The target was a pyridoxamine 5'-phosphate oxidase N-terminal domain-containing protein from Marinilabiliales, and the sequence used may represent a single domain of it.

Target sequence: MNINDYISFAAANPVCYLATCEGDQPRVRTVLLFFADKTGFYFGTLSPKDLSKQLHHNPKVEVCFYNNPRDMAQAKQMRLTGVVEFVNDPEMIHRLHEARLYLDDISGYDLEPISEIFRVTAGDVHFWTLSDVMNEENVEHLVF

The site combined a helical stretch, rich in acidic and hydrophobic side chains, with a nonpolar patch on neighbouring strands. A minibinder of 67 residues faced it with three helices.

Starting binder: QKDYKFLRKLIAKSDNETLKRILAALKYNADAFAKAGFERDGKPELFVAIARRVIELLEAELKRRGQ

Here is the predicted structure of the unmutated complex.
């Protein structure tokens, strides 16, 4: 498999689960993929959120994408491990903010000044299906 | 209860292509959340419901613009 297979899976299942560390305590929440391409997997957060604080302190993450199929025989996960970096690109932050503008009306604030983008550009990624249950040593990993 | 002041501000300052791009992104995201279990038995959770309301408002504006 190549990186395009993983990019396509992420794009098809952009609601995912992001694990972080708070000291020695694992934390997890749902996040929404902003986009993925050959430059990386991009996500948004807000600077006052615990997620942002945790990532700034320890950028090690794992992300799980899940296809949530009607037929459980088709259940498939994508697990992405890597180190996060924040993207200081005002135009990209502007585009993220536009795509999620309803959050401004929910909160009552202009969220653009506290919006952040982070990405995973390198790491380890693999798929997991029920065929892998007793066969983990043979699961193909892509280091990218 | 929501007056959507930020959405109205965006609409007022945006051209048709910008609104179409944002509408497409929002539809994609709302469908993604529904697929991920944020809608059951045709009843969306609040987040999906708000996203769909914004979709409706953007579609109405594009229709008003002849788009």
């Amino acid at each position: 498999m190549n990186i395009n297979d993983y990019i396509s899976f992420a794009a098809a299942n952009p609601v995912c689960y992001l694990a972080t560390c708070e000291g020695d305590q694992p934390r997890v929440r749902t996040v929404l993929l902003f986009f993925a391409d050959k430059t990386g997997f991009y996500f948004g957060t807000l600077s006052p959120k615990d997620l942002s604080k945790q990532l700034h302190h320890n950028p090690k993450v794992e992300v799980c994408f899940y296809n949530n199929p009607r037929d459980m025989a088709q259940a498939k996960q994508m697990r992405l491990t890597g180190v996060v970096e924040f993207v200081n690109d005002p135009e990209m932050i502007h585009r993220l903010h536009e795509a999620r503008l309803y959050l401004d009306d929910i909160s009552g604030y202009d969220l653009e000044p506290i919006s952040e983008i982070f990405r995973v550009t390198a790491g380890d990624v693999h798929f997991w299906t029920l065929s892998d249950v007793m066969n983990e040593e043979n699961v193909e990993h892509l280091v990218f | 209860q929501k007056d959507y002041k930020f959405l109205r501000k965006l609409i007022a300052k945006s051209d048709n292509e910008t609104l179409k791009r944002i509408l497409a992104a929002l539809k994609y995201n709302a469908d993604a959340f529904a697929k991920a279990g944020f809608e059951r038995d045709g009843k969306p959770e609040l987040f999906v419901a708000i996203a769909r309301r914004v979709i409706e408002l953007l579609e109405a504006e594009l229709k008003r613009r002849g788009q």

The start of the binder's first helix gathered around target D105, while its second helix ran from target E98 and Y102 to the patch at V15 and L32. All structures and changes in binding described here were predictions, and none was measured. Each candidate was compared with the working design, the highest-ranked sequence up to that point.

## Candidate 1: position 4

Substituting Y to D at position 4 was predicted to be very harmful. The tyrosine, in the binder's opening loop, had rested against target D105, and the variant could not be placed reliably. With binder D3 already near that carboxylate, another negative charge may have added repulsion to the loss of packing.

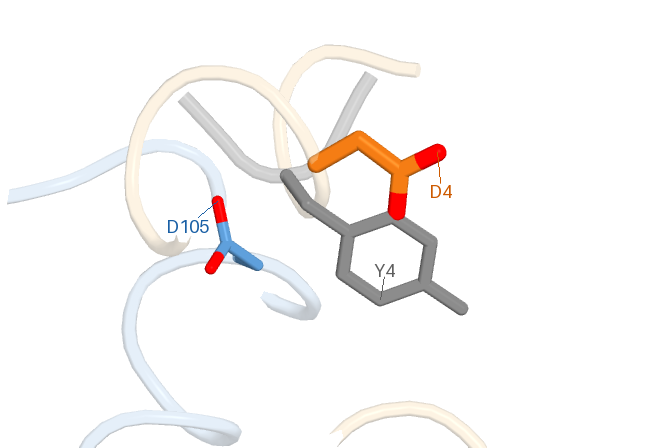
Y to D at position 4, overlaid on the earlier pose beside target D105, with the old side chain gray, the new one orange and target residues blue. Each close-up shows one of several predicted models, with close polar atoms joined by dashes; the description keeps to bonds found in a majority of the models.

## Candidate 2: position 6

With F to V at position 6, the binder ranked lower. This first-helix phenylalanine had spread across target D104, D105, G108, Y109 and D110. No dependable pose emerged for the variant, but valine was probably too short to cover that surface.

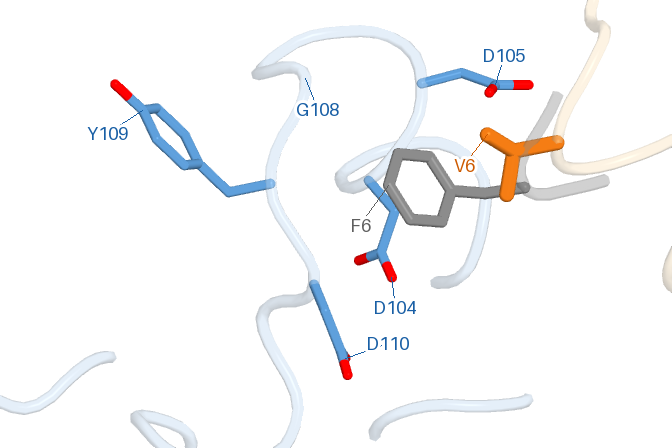
F to V at position 6, with target D104, D105 and G108 to D110.

## Candidate 3: position 38

F to V at position 38 ranked far lower and left the binding mode uncertain. This loop residue had only grazed target V15 and T30, so its contacts did not explain the size of the loss. The ring may have supported the binder's own fold.

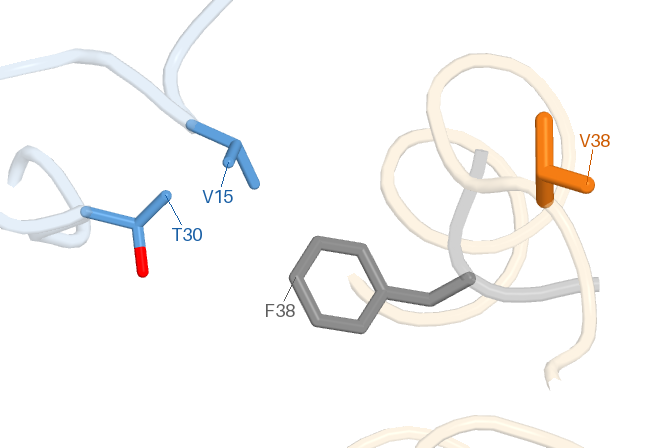
F to V at position 38, overlaid on the earlier pose near target V15 and T30.

## Candidate 4: position 36

In the second helix, A to T at position 36 was predicted to be harmful. Both side chains lay against target V15. The branched threonine may have fitted less comfortably there, and it generally suits a helix less well than alanine.

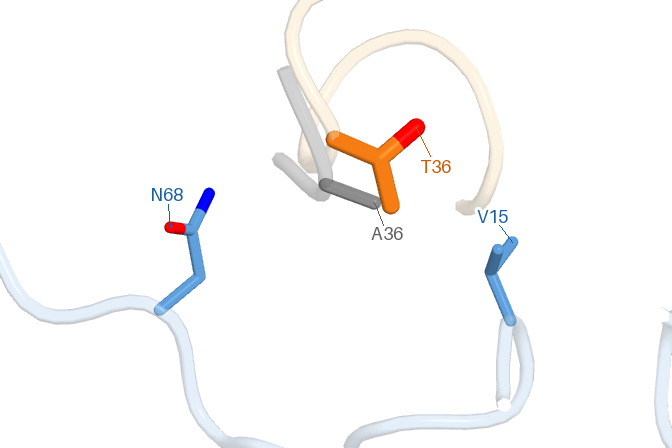
A to T at position 36, with target V15 and N68.

## Candidate 5: positions 2 and 35

Pairing K to G at position 2 with K to I at position 35 ranked far lower. Binder K2, in the opening loop, had hydrogen-bonded to the backbone of target D105. Binder K35, in the second helix, had bonded to target A12, N13 and N68. Neither replacement offered a polar side chain, but the variant had no trustworthy pose and the loss could not be divided between them.

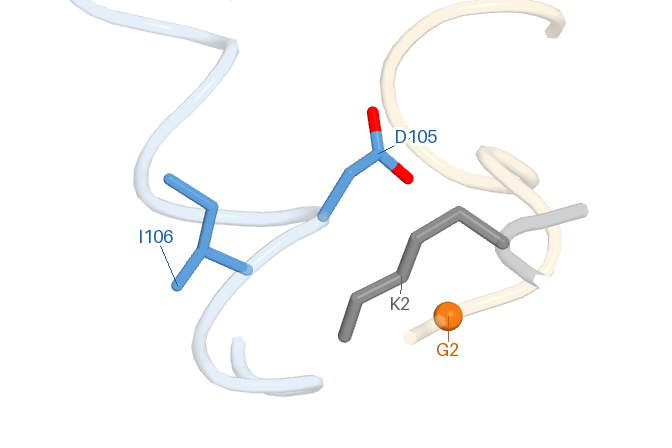
K to G at position 2, overlaid on the earlier pose beside target D105 and I106.

## Candidate 6: position 7

L to S at position 7 ranked far higher and became the working design. The leucine, early in the first helix, had engaged target D105 only through its backbone. Serine kept that hydrogen bond, added another from its hydroxyl and touched target L101. Binder A51 and V54 also came against target Y102. A small donor apparently suited the carboxylate and may have let the third helix settle closer.

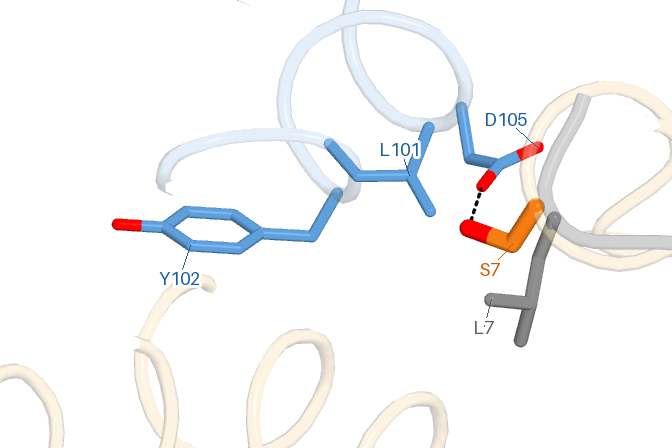
L to S at position 7, with target L101, Y102 and D105.

## Candidate 7: position 47

F to I at position 47 was predicted to be harmless but brought no gain, and it was set aside. The third-helix phenylalanine had just brushed target Y102 and I106. Isoleucine packed against Y102, a benefit perhaps offset when binder K2 lost its hydrogen bond to the backbone of target I106.

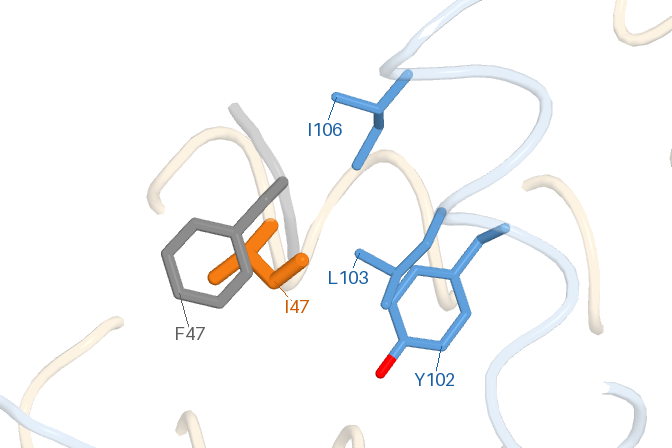
F to I at position 47, with target Y102, L103 and I106.

## Candidate 8: position 47

The ranking held level with F to W at position 47, so phenylalanine stayed. The larger ring made only glancing contact with target I106, suggesting that extra bulk found little to occupy. Binder F33 gained contact with target Y102, and binder F38 with target V15, without evident benefit.

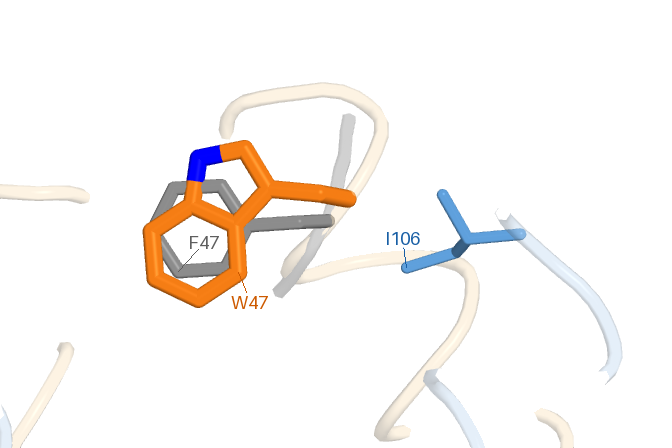
F to W at position 47, with target I106.

## Candidate 9: position 33

F to Y at position 33 was predicted to be helpful and joined S7 in the working design. From the second helix, either ring covered target V15 and L32, so the contacts left the gain unexplained. The hydroxyl may have suited a partly exposed edge of this nonpolar patch.

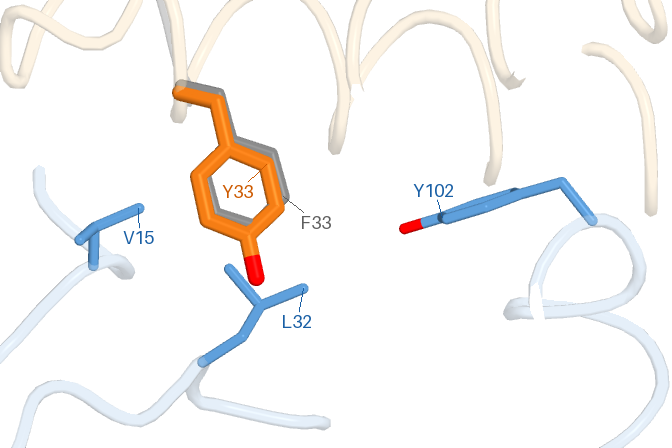
F to Y at position 33, with target V15, L32 and Y102.

## Candidate 10: positions 26 and 50

Together, L to V at position 26 and I to V at position 50 made no appreciable difference and were not kept. In the second helix, V26 retained contact with target Y102 but gave up A99. In the third, V50 still met target I106. Binder N29 gained a hydrogen bond to target Y102, while binder I22 and F47 reached target L101 and I106 respectively, possibly compensating for the trimmed side chains.

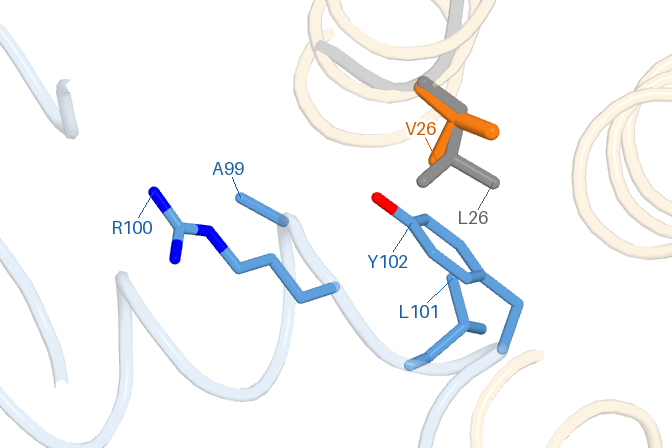
L to V at position 26, with target A99 to Y102.

## Candidate 11: position 36

A to R at position 36 ranked far lower. Arginine stayed on target V15, reached N68 and hydrogen-bonded to Y17 and the backbone of Y66. Its binder neighbour K35, however, lost its bonds to target A12, N13 and N68. The long side chain seemed to displace a polar network worth more than its own contacts.

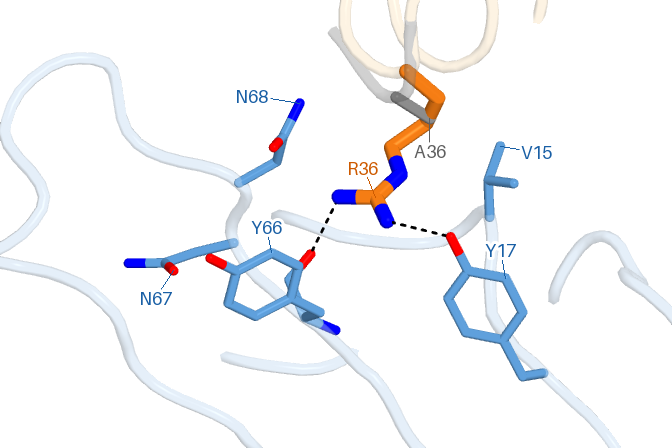
A to R at position 36, with target V15, Y17, Y66 and N68.

## Candidate 12: position 6

Changing F to H at position 6 was predicted to be harmful. Histidine preserved most of the packing and hydrogen-bonded to the backbone of target G108, but no longer reached target D110. Taken with the valine result, this suggested a need for a broad, nonpolar ring.

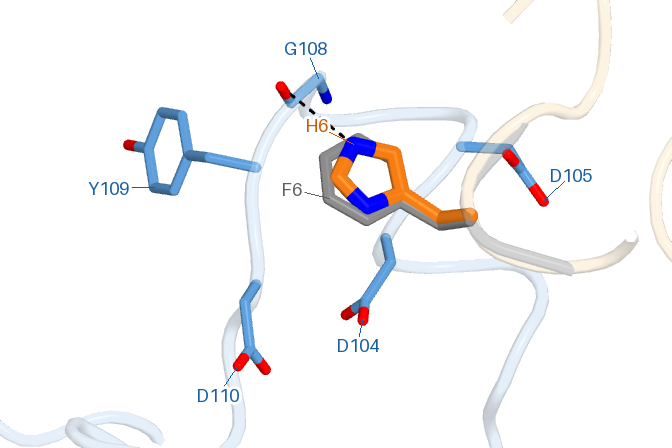
F to H at position 6, with target D104, D105 and G108 to D110.

## Candidate 13: positions 10 and 26

L to I at position 10 with L to V at position 26 ranked alongside the working design, which was retained. Position 10, in the first helix, remained against target L101. Binder V26 again lost target A99, while binder I22, N29 and F47 made the same new contacts as in candidate 10. The repetition pointed to the shared valine as the source of that rearrangement.

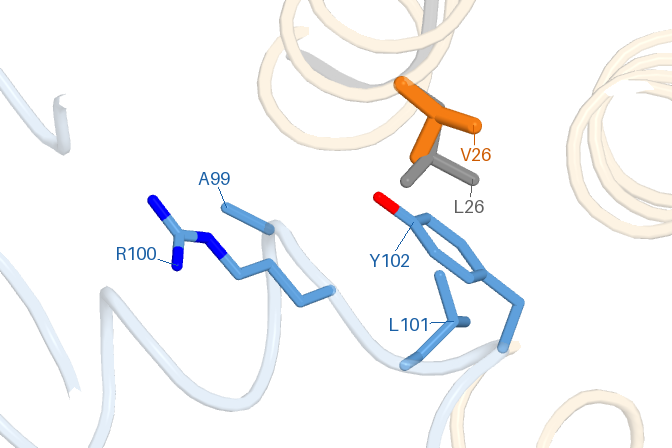
L to V at position 26, beside target A99, R100, L101 and Y102.

## Candidate 14: position 10

Alone, L to I at position 10 was predicted to be harmless, though it was not adopted. Either isomer packed against target L101, and binder F6 lost contact with target D110 at no apparent cost. That lost contact was therefore unlikely to be the whole explanation for the histidine result at position 6.

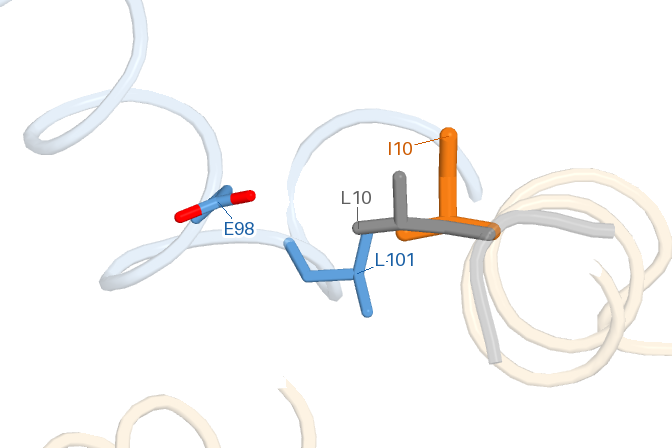
L to I at position 10, with target E98 and L101.

## Candidate 15: position 18

The binder ranked far lower with T to Y at position 18. Threonine, early in the second helix, had scarcely reached target E98, whereas tyrosine packed against it and formed a hydrogen bond. Binder R21 meanwhile lost its packing against target R95, so the bulky ring may have disturbed the seating of this end of the helix.

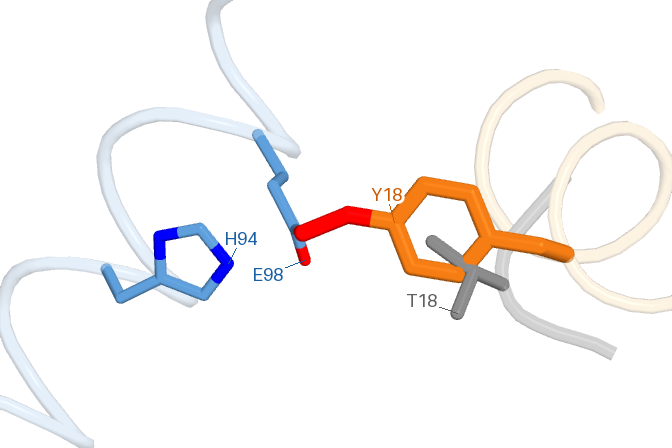
T to Y at position 18, with target H94 and E98.

## Candidate 16: positions 18 and 36

Combining T to Y at position 18 with A to Q at position 36 was predicted to be very harmful. Tyrosine engaged target E98 as before, and glutamine touched target N13 and V15, bonding to the latter's backbone. Binder K2 lost its hydrogen bond to target D105, and binder R21 lost both packing and a like-charge approach to target R95. Since the tyrosine alone had been very costly, glutamine's own effect remained unclear.

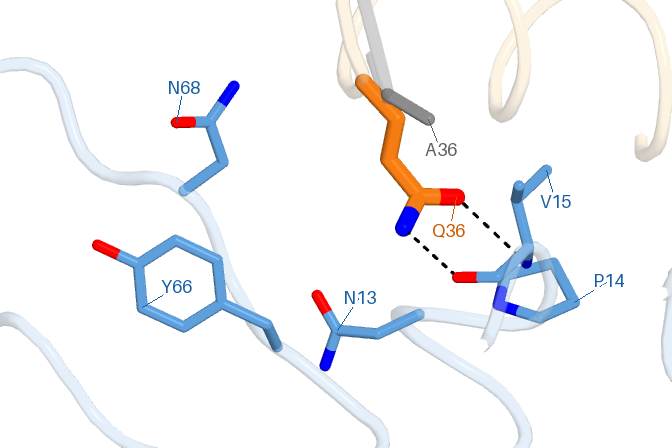
A to Q at position 36, with target N13, P14, V15, Y66 and N68.

## Candidate 17: positions 26 and 47

L to V at position 26 together with F to I at position 47 ranked higher, and both entered the working design. V26 gave up target A99 but stayed on Y102, where I47 now packed too. Binder N29 hydrogen-bonded to that tyrosine, and binder I22 and V54 gained contact with target L101. Each substitution had previously appeared in neutral candidates, so the gain probably reflected a joint fit around target Y102. However, I47 had been tested alone only before binder Y33 was introduced.

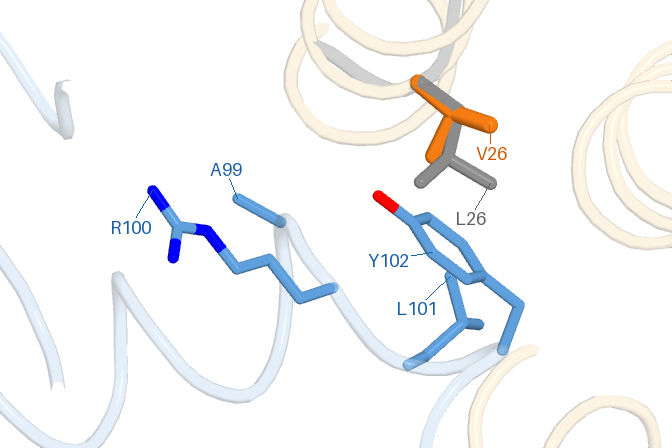
L to V at position 26, near target A99 to Y102.

## Candidate 18: positions 11 and 33

A candidate carrying I to F at position 11 and Y to G at position 33 ranked far lower. In the first helix, phenylalanine turned a marginal contact with target L101 into packing, but binder I22 and V54 lost their hold on that leucine. Glycine abandoned target L32 and hardly reached V15. Uncovering the patch, loosening the second helix and crowding target L101 were all plausible causes.

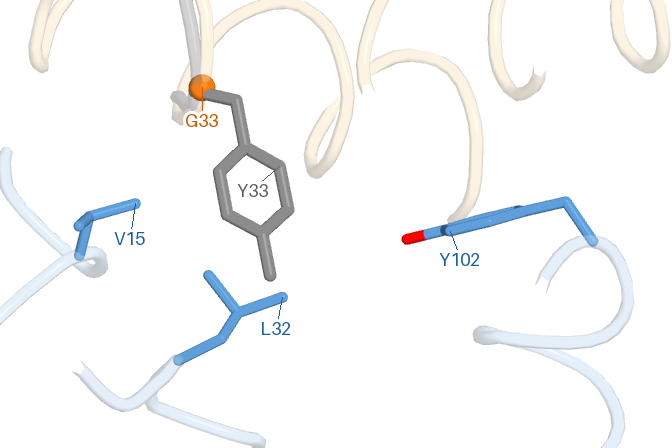
Y to G at position 33, with target V15, L32 and Y102.

## The resulting design

Candidate 17 was the best overall and ranked far higher than the start, with a confidently predicted interface. It carried L to S at position 7, L to V at position 26, F to Y at position 33 and F to I at position 47.

Final binder: QKDYKFSRKLIAKSDNETLKRILAAVKYNADAYAKAGFERDGKPELIVAIARRVIELLEAELKRRGQ

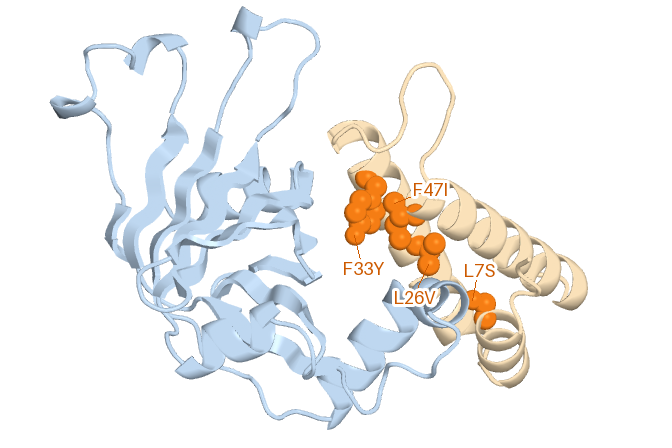
The final complex, with the target pale blue, the binder pale orange and side chains that differ from the start as orange spheres.

The predictions favored a binder that surrounded target D105 with hydrogen-bond donors: K2, the backbone of positions 5 to 7, and a small hydroxyl side chain at 7, flanked by aromatic rings at 4 and 6. Around target L101 and Y102, they favored compact aliphatic groups at binder positions 26 and 47 together, supported by packing from 10, 22, 51 and 54 and a hydrogen bond from N29. At target V15 and L32, the preferred binder had tyrosine at 33 and alanine at 36, with the nearby bonds of its K35 intact.

They disfavored an acidic residue at binder position 4, smaller side chains in place of the rings at 6 and 38 (and probably 33), and added bulk at 18 or 36. At those last two positions, candidates ranked far lower even when the new side chain made additional hydrogen bonds.